# Designing a minibinder for a DinB family protein

How can a small protein cover a surface that mixes oily and polar chemistry? The target, a DinB family protein from Chloroflexota, presents helices rich in aromatic side chains, with histidines close by and loops at the edges. A binder must shield the hydrocarbon from water without leaving buried polar groups unpaired. The structures and binding effects here are model predictions, and experiments might disagree with them.

Target sequence: MITPKQMADAYGRNVAILKMQTKDMTQAESLIQLPFRANCMNWIVGHIVTHRNMIMDMLGESPALDKALAARYDRDSEPLGTEDSGALPLETLLEALEESQPRLAAALATLSDADLAREVVGPGGRTTRLGSALFFYFFHDTYHTGQTEIMRQASGKDDKVI

Starting binder, 73 residues: QKYDDEYYQVIIAYFDDDGNYILKTGLITKEEFEKNKPLRDLVEDFKSFFDDDDGFDSDFVIFALGINPLDDF

Predicted starting complex, target first:
């Protein structure tokens, strides 16, 4: 069973991986899409930020990024394709993850087994246990962190970072 | 290109014996994935566990996805 402490460590390493996967990428490169319908690097990182906001809110912490700004990256949002499509600077998105990480780790470290069993409104607005909701958001973060390898290579960086 | 419609990305995350978080990715052809029932079953179990409230008791995350993922789940 993955513990809140293990999740905290993994979230921190996912931020480090995201920084490596975006290294030396320009804003324009972060908006490149695959030749078939796929989200760009900028969108994937922003989408992770929107879910970081949901995690922070569920734990009673301030958001990683202003919610109105993060809303551009919500599920089912319009694809990004140019800087004029409302994309935030890639550095802004990464800074939100970096700034929020110590607050997230501290909040996770306070959780007891009784806290994890408490019912909350989780993903999709469904009532679930806090531990289950936290694992879904950890899965989501990990899933999208892994996706960025394809997006880095699609943008013309032919290196292996992980 | 290895990133066309013929491939899935497999993403594996786990904690090793020393407690280090490991995230690895790789490519598998759609043909190889379809032939690998154990992997397909594991990926489907991961995708479906969020519909049940039985608690998740795994030390790793395994999933596969198409290279054209416009939708999130």
């Amino acid at each position: 069973m993955i513990t809140p402490k293990q999740m905290a460590d993994a979230y921190g390493r996912n931020v480090a991986i995201l920084k490596m996967q975006t290294k030396d990428m320009t804003q324009a490169e972060s908006l490149i899409q695959l030749p078939f319908r796929a989200n760009c690097m900028n969108w994937i990182v922003g989408h992770i930020v929107t879910h970081r906001n949901m995690i922070m809110d569920m734990l009673g912490e301030s958001p990683a990024l202003d919610k109105a700004l993060a809303a551009r990256y919500d599920r089912d949002s319009e694809p990004l394709g140019t800087e004029d499509s409302g994309a935030l600077p890639l550095e802004t998105l990464l800074e939100a993850l970096e700034e929020s990480q110590p607050r997230l780790a501290a909040a996770l470290a306070t959780l007891s087994d009784a806290d994890l069993a408490r019912e909350v409104v989780g993903p999709g607005g469904r009532t679930t246990r806090l531990g289950s909701a936290l694992f879904f958001y950890f899965f989501h973060d990990t899933y999208h962190t892994g996706q960025t390898e394809i997006m880095r290579q699609a943008s013309g960086k032919d290196d292996k970072v992980i | 290109q290895k990133y066309d419609d013929e491939y899935y990305q497999v993403i594996i995350a786990y904690f090793d014996d020393d407690g280090n978080y490991i995230l690895k990715t790789g490519l598998i052809t759609k043909e190889e994935f379809e032939k690998n029932k154990p992997l397909r079953d594991l990926v489907e179990d991961f995708k479906s566990f969020f519909d049940d409230d039985d608690g998740f008791d795994s030390d790793f995350v395994i999933f596969a996805l198409g290279i054209n993922p416009l939708d999130d789940f």

Each mutant is made from the best design so far, called the parent, and compared with it. Changes are always in the binder.

## D4Y + S58T + D59E

What happens when three loop residues grow? Computed binding goes down. Y4 packs on target F36, which D4 only grazes, and T58 trades a faint touch of target M1 and I2 for one of Y143. The longer E59 loses the hydrogen bond from D59 to the target's M1 backbone, and the binder shifts. The parent stays.

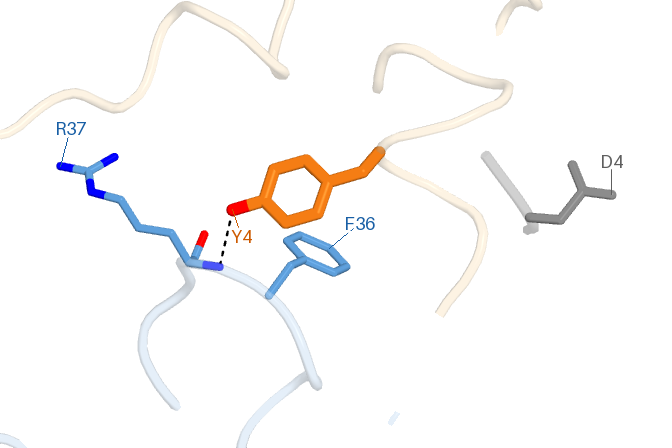
D4Y near target F36 and R37, with the old side chain gray, the new one orange and target residues blue. Throughout, dashed lines are the polar contacts of just the one model drawn; only those that persist from model to model count as bonds in the text.

## Y7Q + F73Y

How does the binder take glutamine in its first strand and tyrosine at its tail? Computed binding goes up, and this mutant becomes the parent. Neither residue at position 7 has a steady target contact. Y73 keeps the ring packing on target F139 and now hydrogen-bonds to Y143 through its backbone. That bond may help, but the two changes cannot be separated.

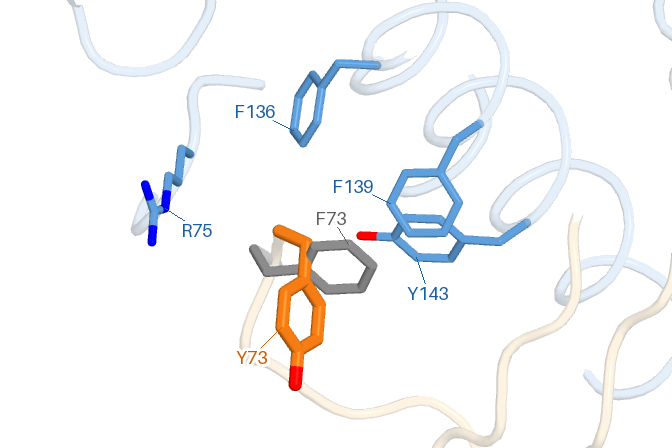
F73Y among target R75, F136, F139 and Y143.

## D4T + I62K

What follows from threonine in the opening loop and lysine in the third strand? Computed binding drops sharply, and no reliable complex emerges. In the parent, D4 only brushes target F36 and I62 has no steady contact, so the interface offers little explanation. Lysine might disturb the binder's own fold.

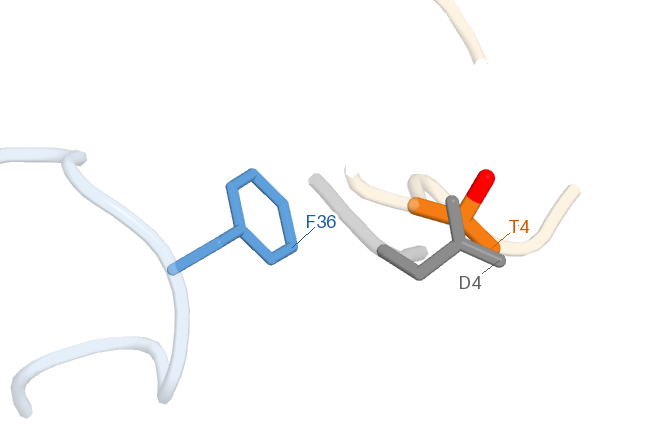
D4T beside target F36.

## D18K + D57E + N68W

What do a charge reversal, a longer acid and a tryptophan do in the loops? Computed binding goes far down. Position 18 stays clear of the target, while E57 and W68 lose light touches on target M1 and A38. The binder moves, pulling Y3 off target I150 and Q153, and F46 off F135. The big new ring finds no steady partner.

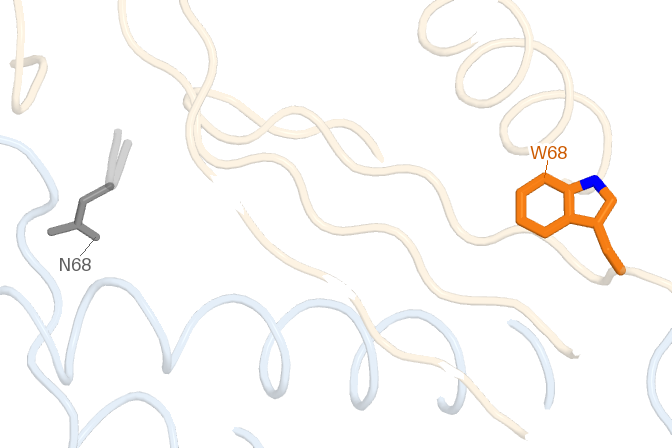
Close-up of the binder's N68W change.

## F15L + F56R

Can leucine in the first strand and arginine in a loop stand in for phenylalanines? Computed binding falls steeply, with no dependable pose. Parent F15 lies against target I2 and Q6, and F56 against G131 and F135. Leucine offers a smaller, nonplanar surface and arginine adds charge; either could be responsible.

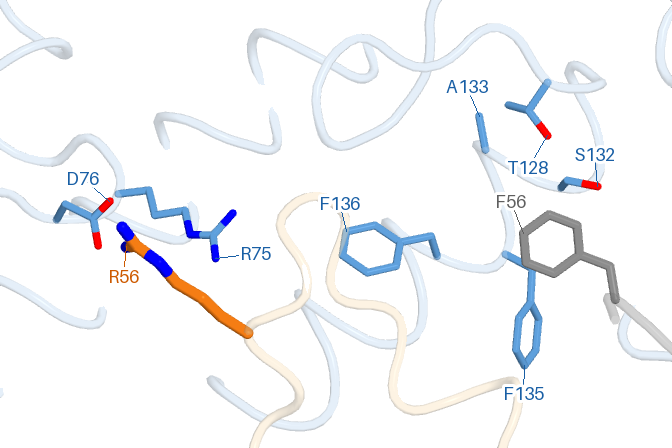
F56R near target R75, S132, F135 and F136.

## Y3M + Y21F + S58F

How do more hydrophobic residues fare in two loops and the second strand? Computed binding is much lower, and the pose shifts. M3 loses the tyrosine's packing on target L34 and I150 and its hydrogen bond to Q153. F21 keeps most of its packing but cannot bond to target N14. F58 reaches target F139, giving up the serine's contact with F135 and backbone pairing with I2.

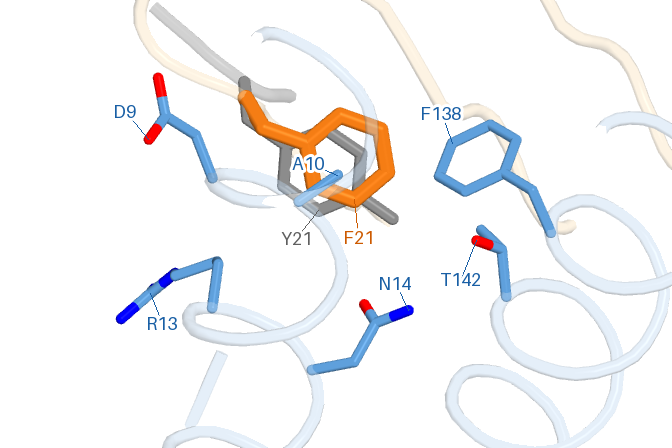
Y21F among target A10, R13, N14, F138 and T142.

## Y21F + F50L + P69G

What if Y21F comes with leucine in the second helix and glycine in the tail loop? Computed binding rises greatly, making this the new parent. F21 again gives up target N14 and packs on A10, R13, F138 and T142. L50 holds target F135 and F139 while releasing F136. G69 gains a backbone hydrogen bond to target N39, perhaps because glycine frees a backbone that proline constrains. Binder L27 also settles onto target I150.

No change can be credited alone, but the hydroxyl at position 21 is evidently dispensable here, which casts suspicion on Y3M and S58F in the previous mutant.

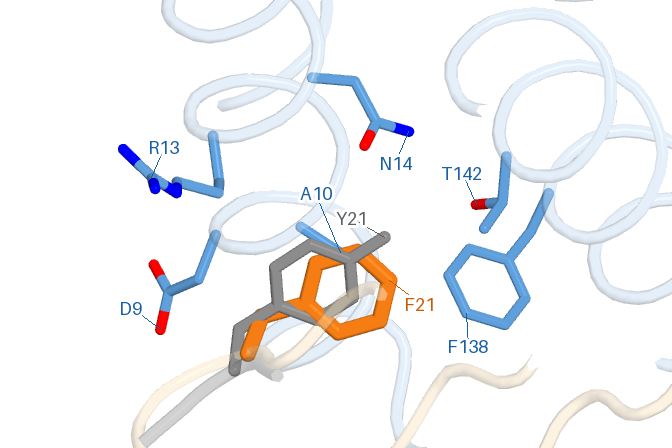
Y21F with target A10, R13, N14, F138 and T142 around it.

## F15T + F21Q + G55F

What comes of making two strand rings polar and adding a ring to a loop? Computed binding plunges, leaving no trustworthy pose. Parent F15 and F21 cover the target patch around I2, A10 and F138, which polar replacements would probably shield poorly. G55, just touching target R129 and S132, may also lack room for a ring.

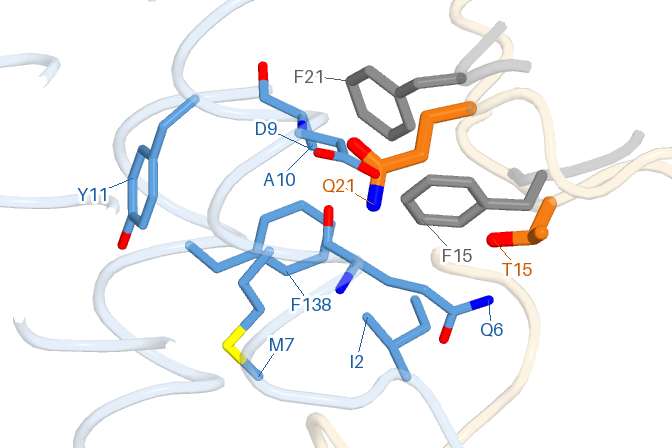
F21Q and F15T near target I2, Q6, A10 and F138.

## L27W + S58W + Y73S

How do tryptophans in the second strand and a loop combine with serine at the tail? Computed binding goes down a long way. W27 leaves target I150, and W58 abandons I2 and F135 for F139 and Y143. S73 keeps none of the tyrosine's packing on target F136, F139 and Y143. The displaced binder gains a salt bridge from D51 to target R126, which does not compensate.

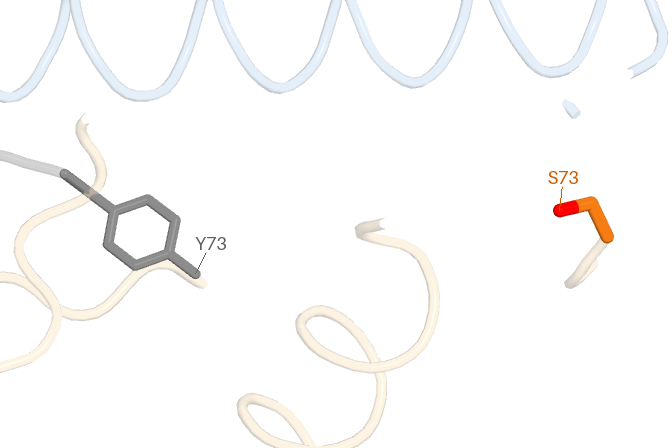
Close-up of the binder's Y73S change.

## Y3S + D5K + D72S

What is the effect of two serines and a lysine in the terminal loops? Computed binding decreases. S3 loses target L34, I150, Q153 and A154, and K5 loses F36. S72 merely grazes target Y143, whereas D72 hydrogen-bonds to it and to H47, H140 and H144. A carboxylate can accept bonds from several directions, and serine's short hydroxyl is probably a poor substitute.

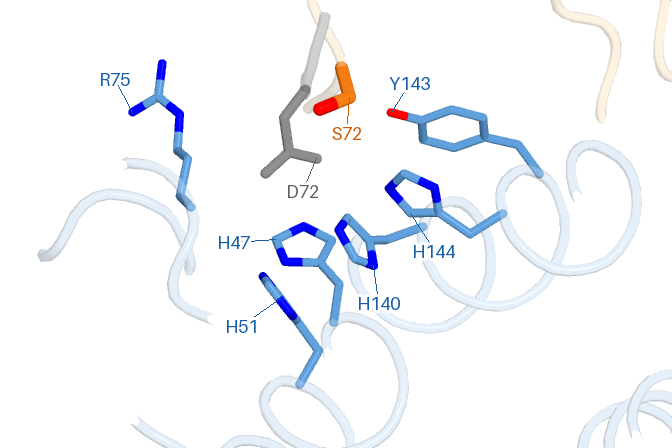
D72S facing target H47, H140, Y143 and H144.

## F21I + D72N

Will isoleucine serve in the second strand, and an amide in the tail? Computed binding goes down heavily, and the complex becomes uncertain. Isoleucine lacks the flat face that F21 lays on the target's A10 and F138 patch. Asparagine keeps the size of D72 but loses its charge and turns an acceptor into a donor, which may suit the target histidines badly. Either could account for the loss.

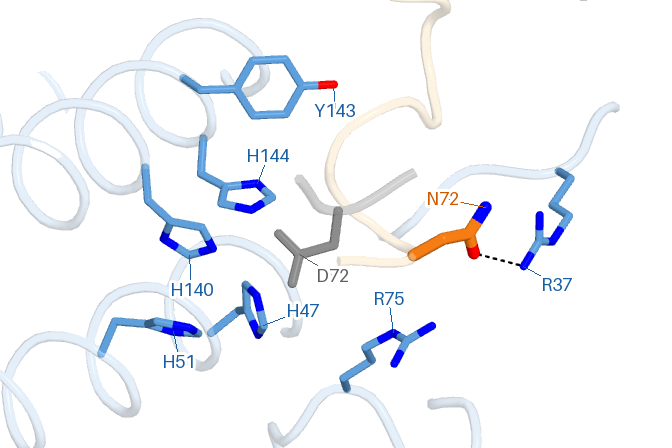
D72N facing target H47, H51, H140 and H144.

## Y3L + L50G + N68W

What happens with new loop side chains at 3 and 68 and glycine in the second helix? A large fall in computed binding results, along with a shifted pose. L3 retains only target I150. G50 has no side chain to cover target F135 and F139, and may loosen the helix. W68 forfeits the asparagine's packing on target F36 and A38 and its backbone pairing with N39.

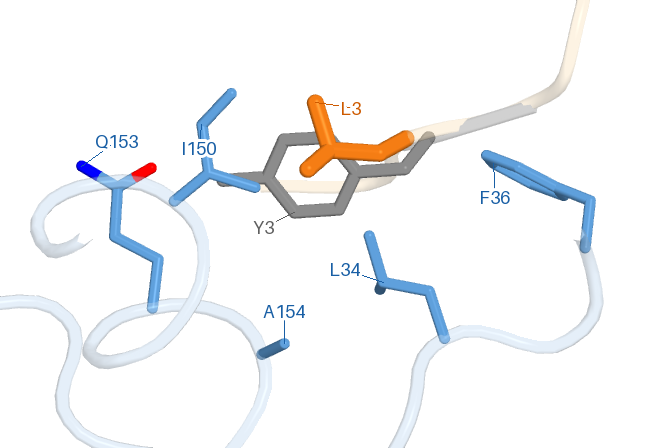
Y3L beside target L34, I150, Q153 and A154.

## F15Q + D57Q

How does glutamine do in the first strand and in a loop? Computed binding is far lower, and no pose is convincing. Parent D57 hardly reaches target M1, so losing F15 from target I2 and Q6 is the likelier cause. Leucine and threonine at 15 accompany the same result, though never as lone changes.

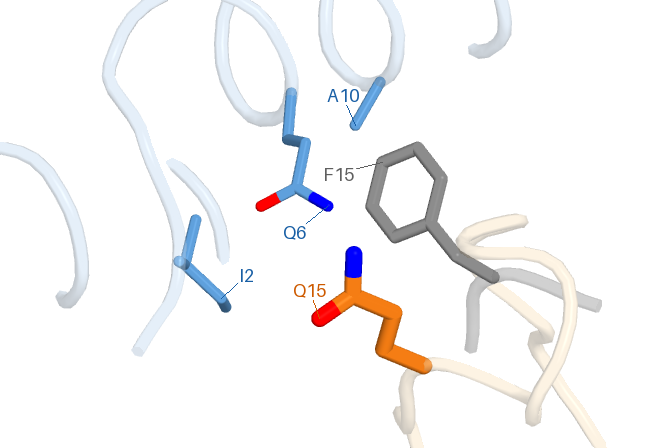
F15Q near target I2, Q6 and A10.

## L27E + D53L

What if a second-strand leucine turns acidic and a loop acid turns to leucine? Computed binding sinks steeply, without a reliable pose. Glutamate would put charge against the target's oily I150. Parent D53 bonds to target S132 through its backbone, which leucine could also do, so any harm there may involve loop shape.

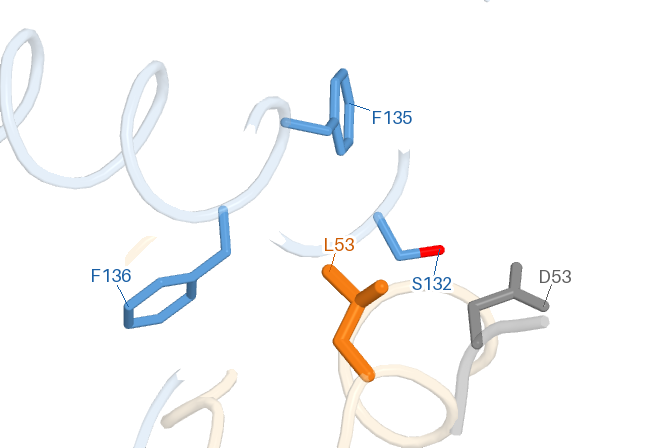
D53L near target S132, F135 and F136.

## F56L + D59A

What follows from trimming two side chains in one loop? Computed binding goes down markedly. L56 packs on target F135, which F56 only skims in this parent, and pairs with the I2 backbone. However, A59 cannot hydrogen-bond to target M1, and binder S58 and V61 lose target F135 and F138. As with D59E, the missing bond may matter.

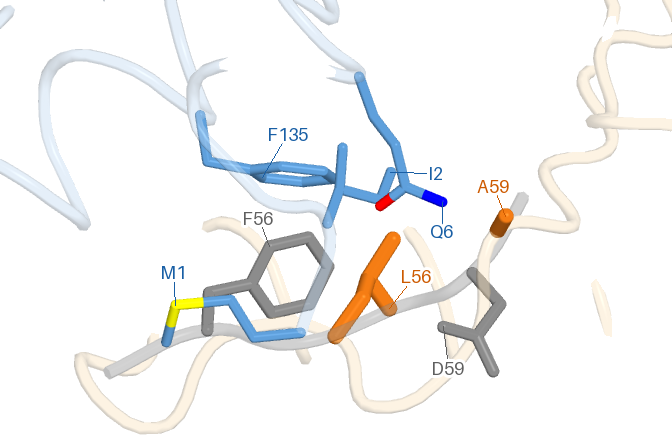
F56L and D59A near target M1, I2, Q6 and F135.

## I11L + A13M + G69A

How do modest hydrophobic changes in the first strand and tail loop fare? Computed binding drops a great deal, and the binder cannot be placed with confidence. Parent I11 fits against target Y143 and G146, and A13 just reaches T142, so different branching or extra length may crowd that helix. Alanine might also restrict the backbone with which G69 bonds to target N39.

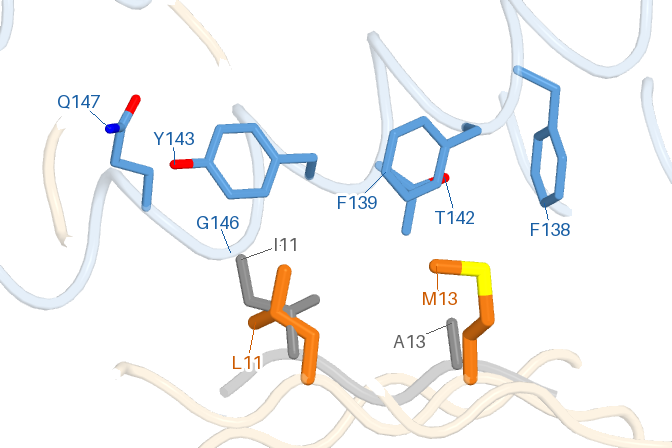
I11L and A13M against target T142, Y143 and G146.

## Q1V + F56E + Y73W

What do valine at the start, an acid in a loop and a larger tail ring bring? Computed binding is about unchanged, so the parent stays. Position 1 has no steady contact either way. E56 replaces the ring's faint contacts with a salt bridge to target R129, packing on G131 and a hydrogen bond to S132. W73 preserves the tyrosine's contacts. Position 56 thus seems not to need a ring, nor 73 a hydroxyl.

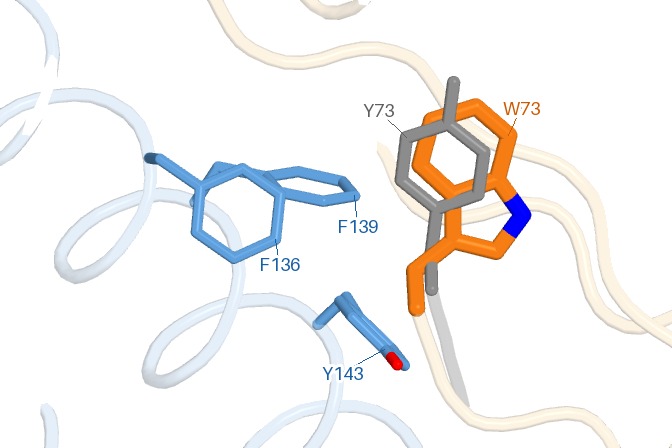
Y73W among target F136, F139 and Y143.

## L23R + F46M + F56W

How does the binder take arginine in the second strand, methionine in the second helix and tryptophan in a loop? Computed binding goes down sharply, with no credible pose. Arginine would bring charge to where L23 packs on target I17, T145, G146 and I162. Methionine removes the F46 ring from target F135 and F139, and W56 adds bulk at a marginal contact. Their shares are unknown.

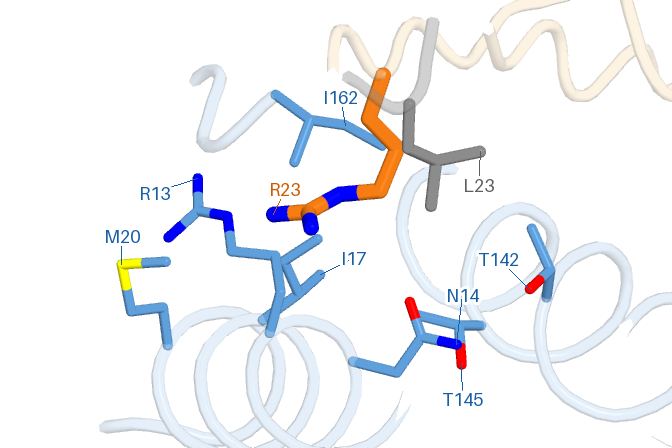
L23R near target R13, I17, T145 and I162.

## What the target wants

The best design carries Y7Q + Y21F + F50L + P69G + F73Y. Its modelled interface is confident, and its computed binding is far above that of the start.

Final binder: QKYDDEQYQVIIAYFDDDGNFILKTGLITKEEFEKNKPLRDLVEDFKSFLDDDDGFDSDFVIFALGINGLDDY

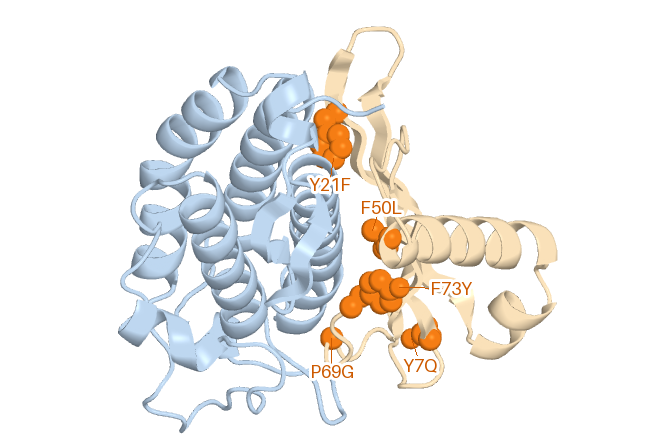
The final complex, with the target pale blue, the binder pale orange and changed side chains as orange spheres.

Because changes come in groups, preferences at single positions are inferences. The predictions favor a hydrophobic strand face: rings at binder 15 and 21 for the target's I2, A10 and F138 patch, and aliphatic I11, L23 and L27 along the helix from Y143 to I150. Binder F46, L50, V61 and F63 together cover target F135 and F139, and an aromatic residue at 73 lies against F136, F139 and Y143.

Around this core, they favor binder Y3 for target I150 and Q153, D59 for the M1 backbone and D72 for the histidines. Binder S58 and N68 pair with target backbone, and G69 bonds to target N39. The models argue against bulky rings at 58 or 68, charge at 23 or 27, and removing the rings at 3, 15, 21 or 73.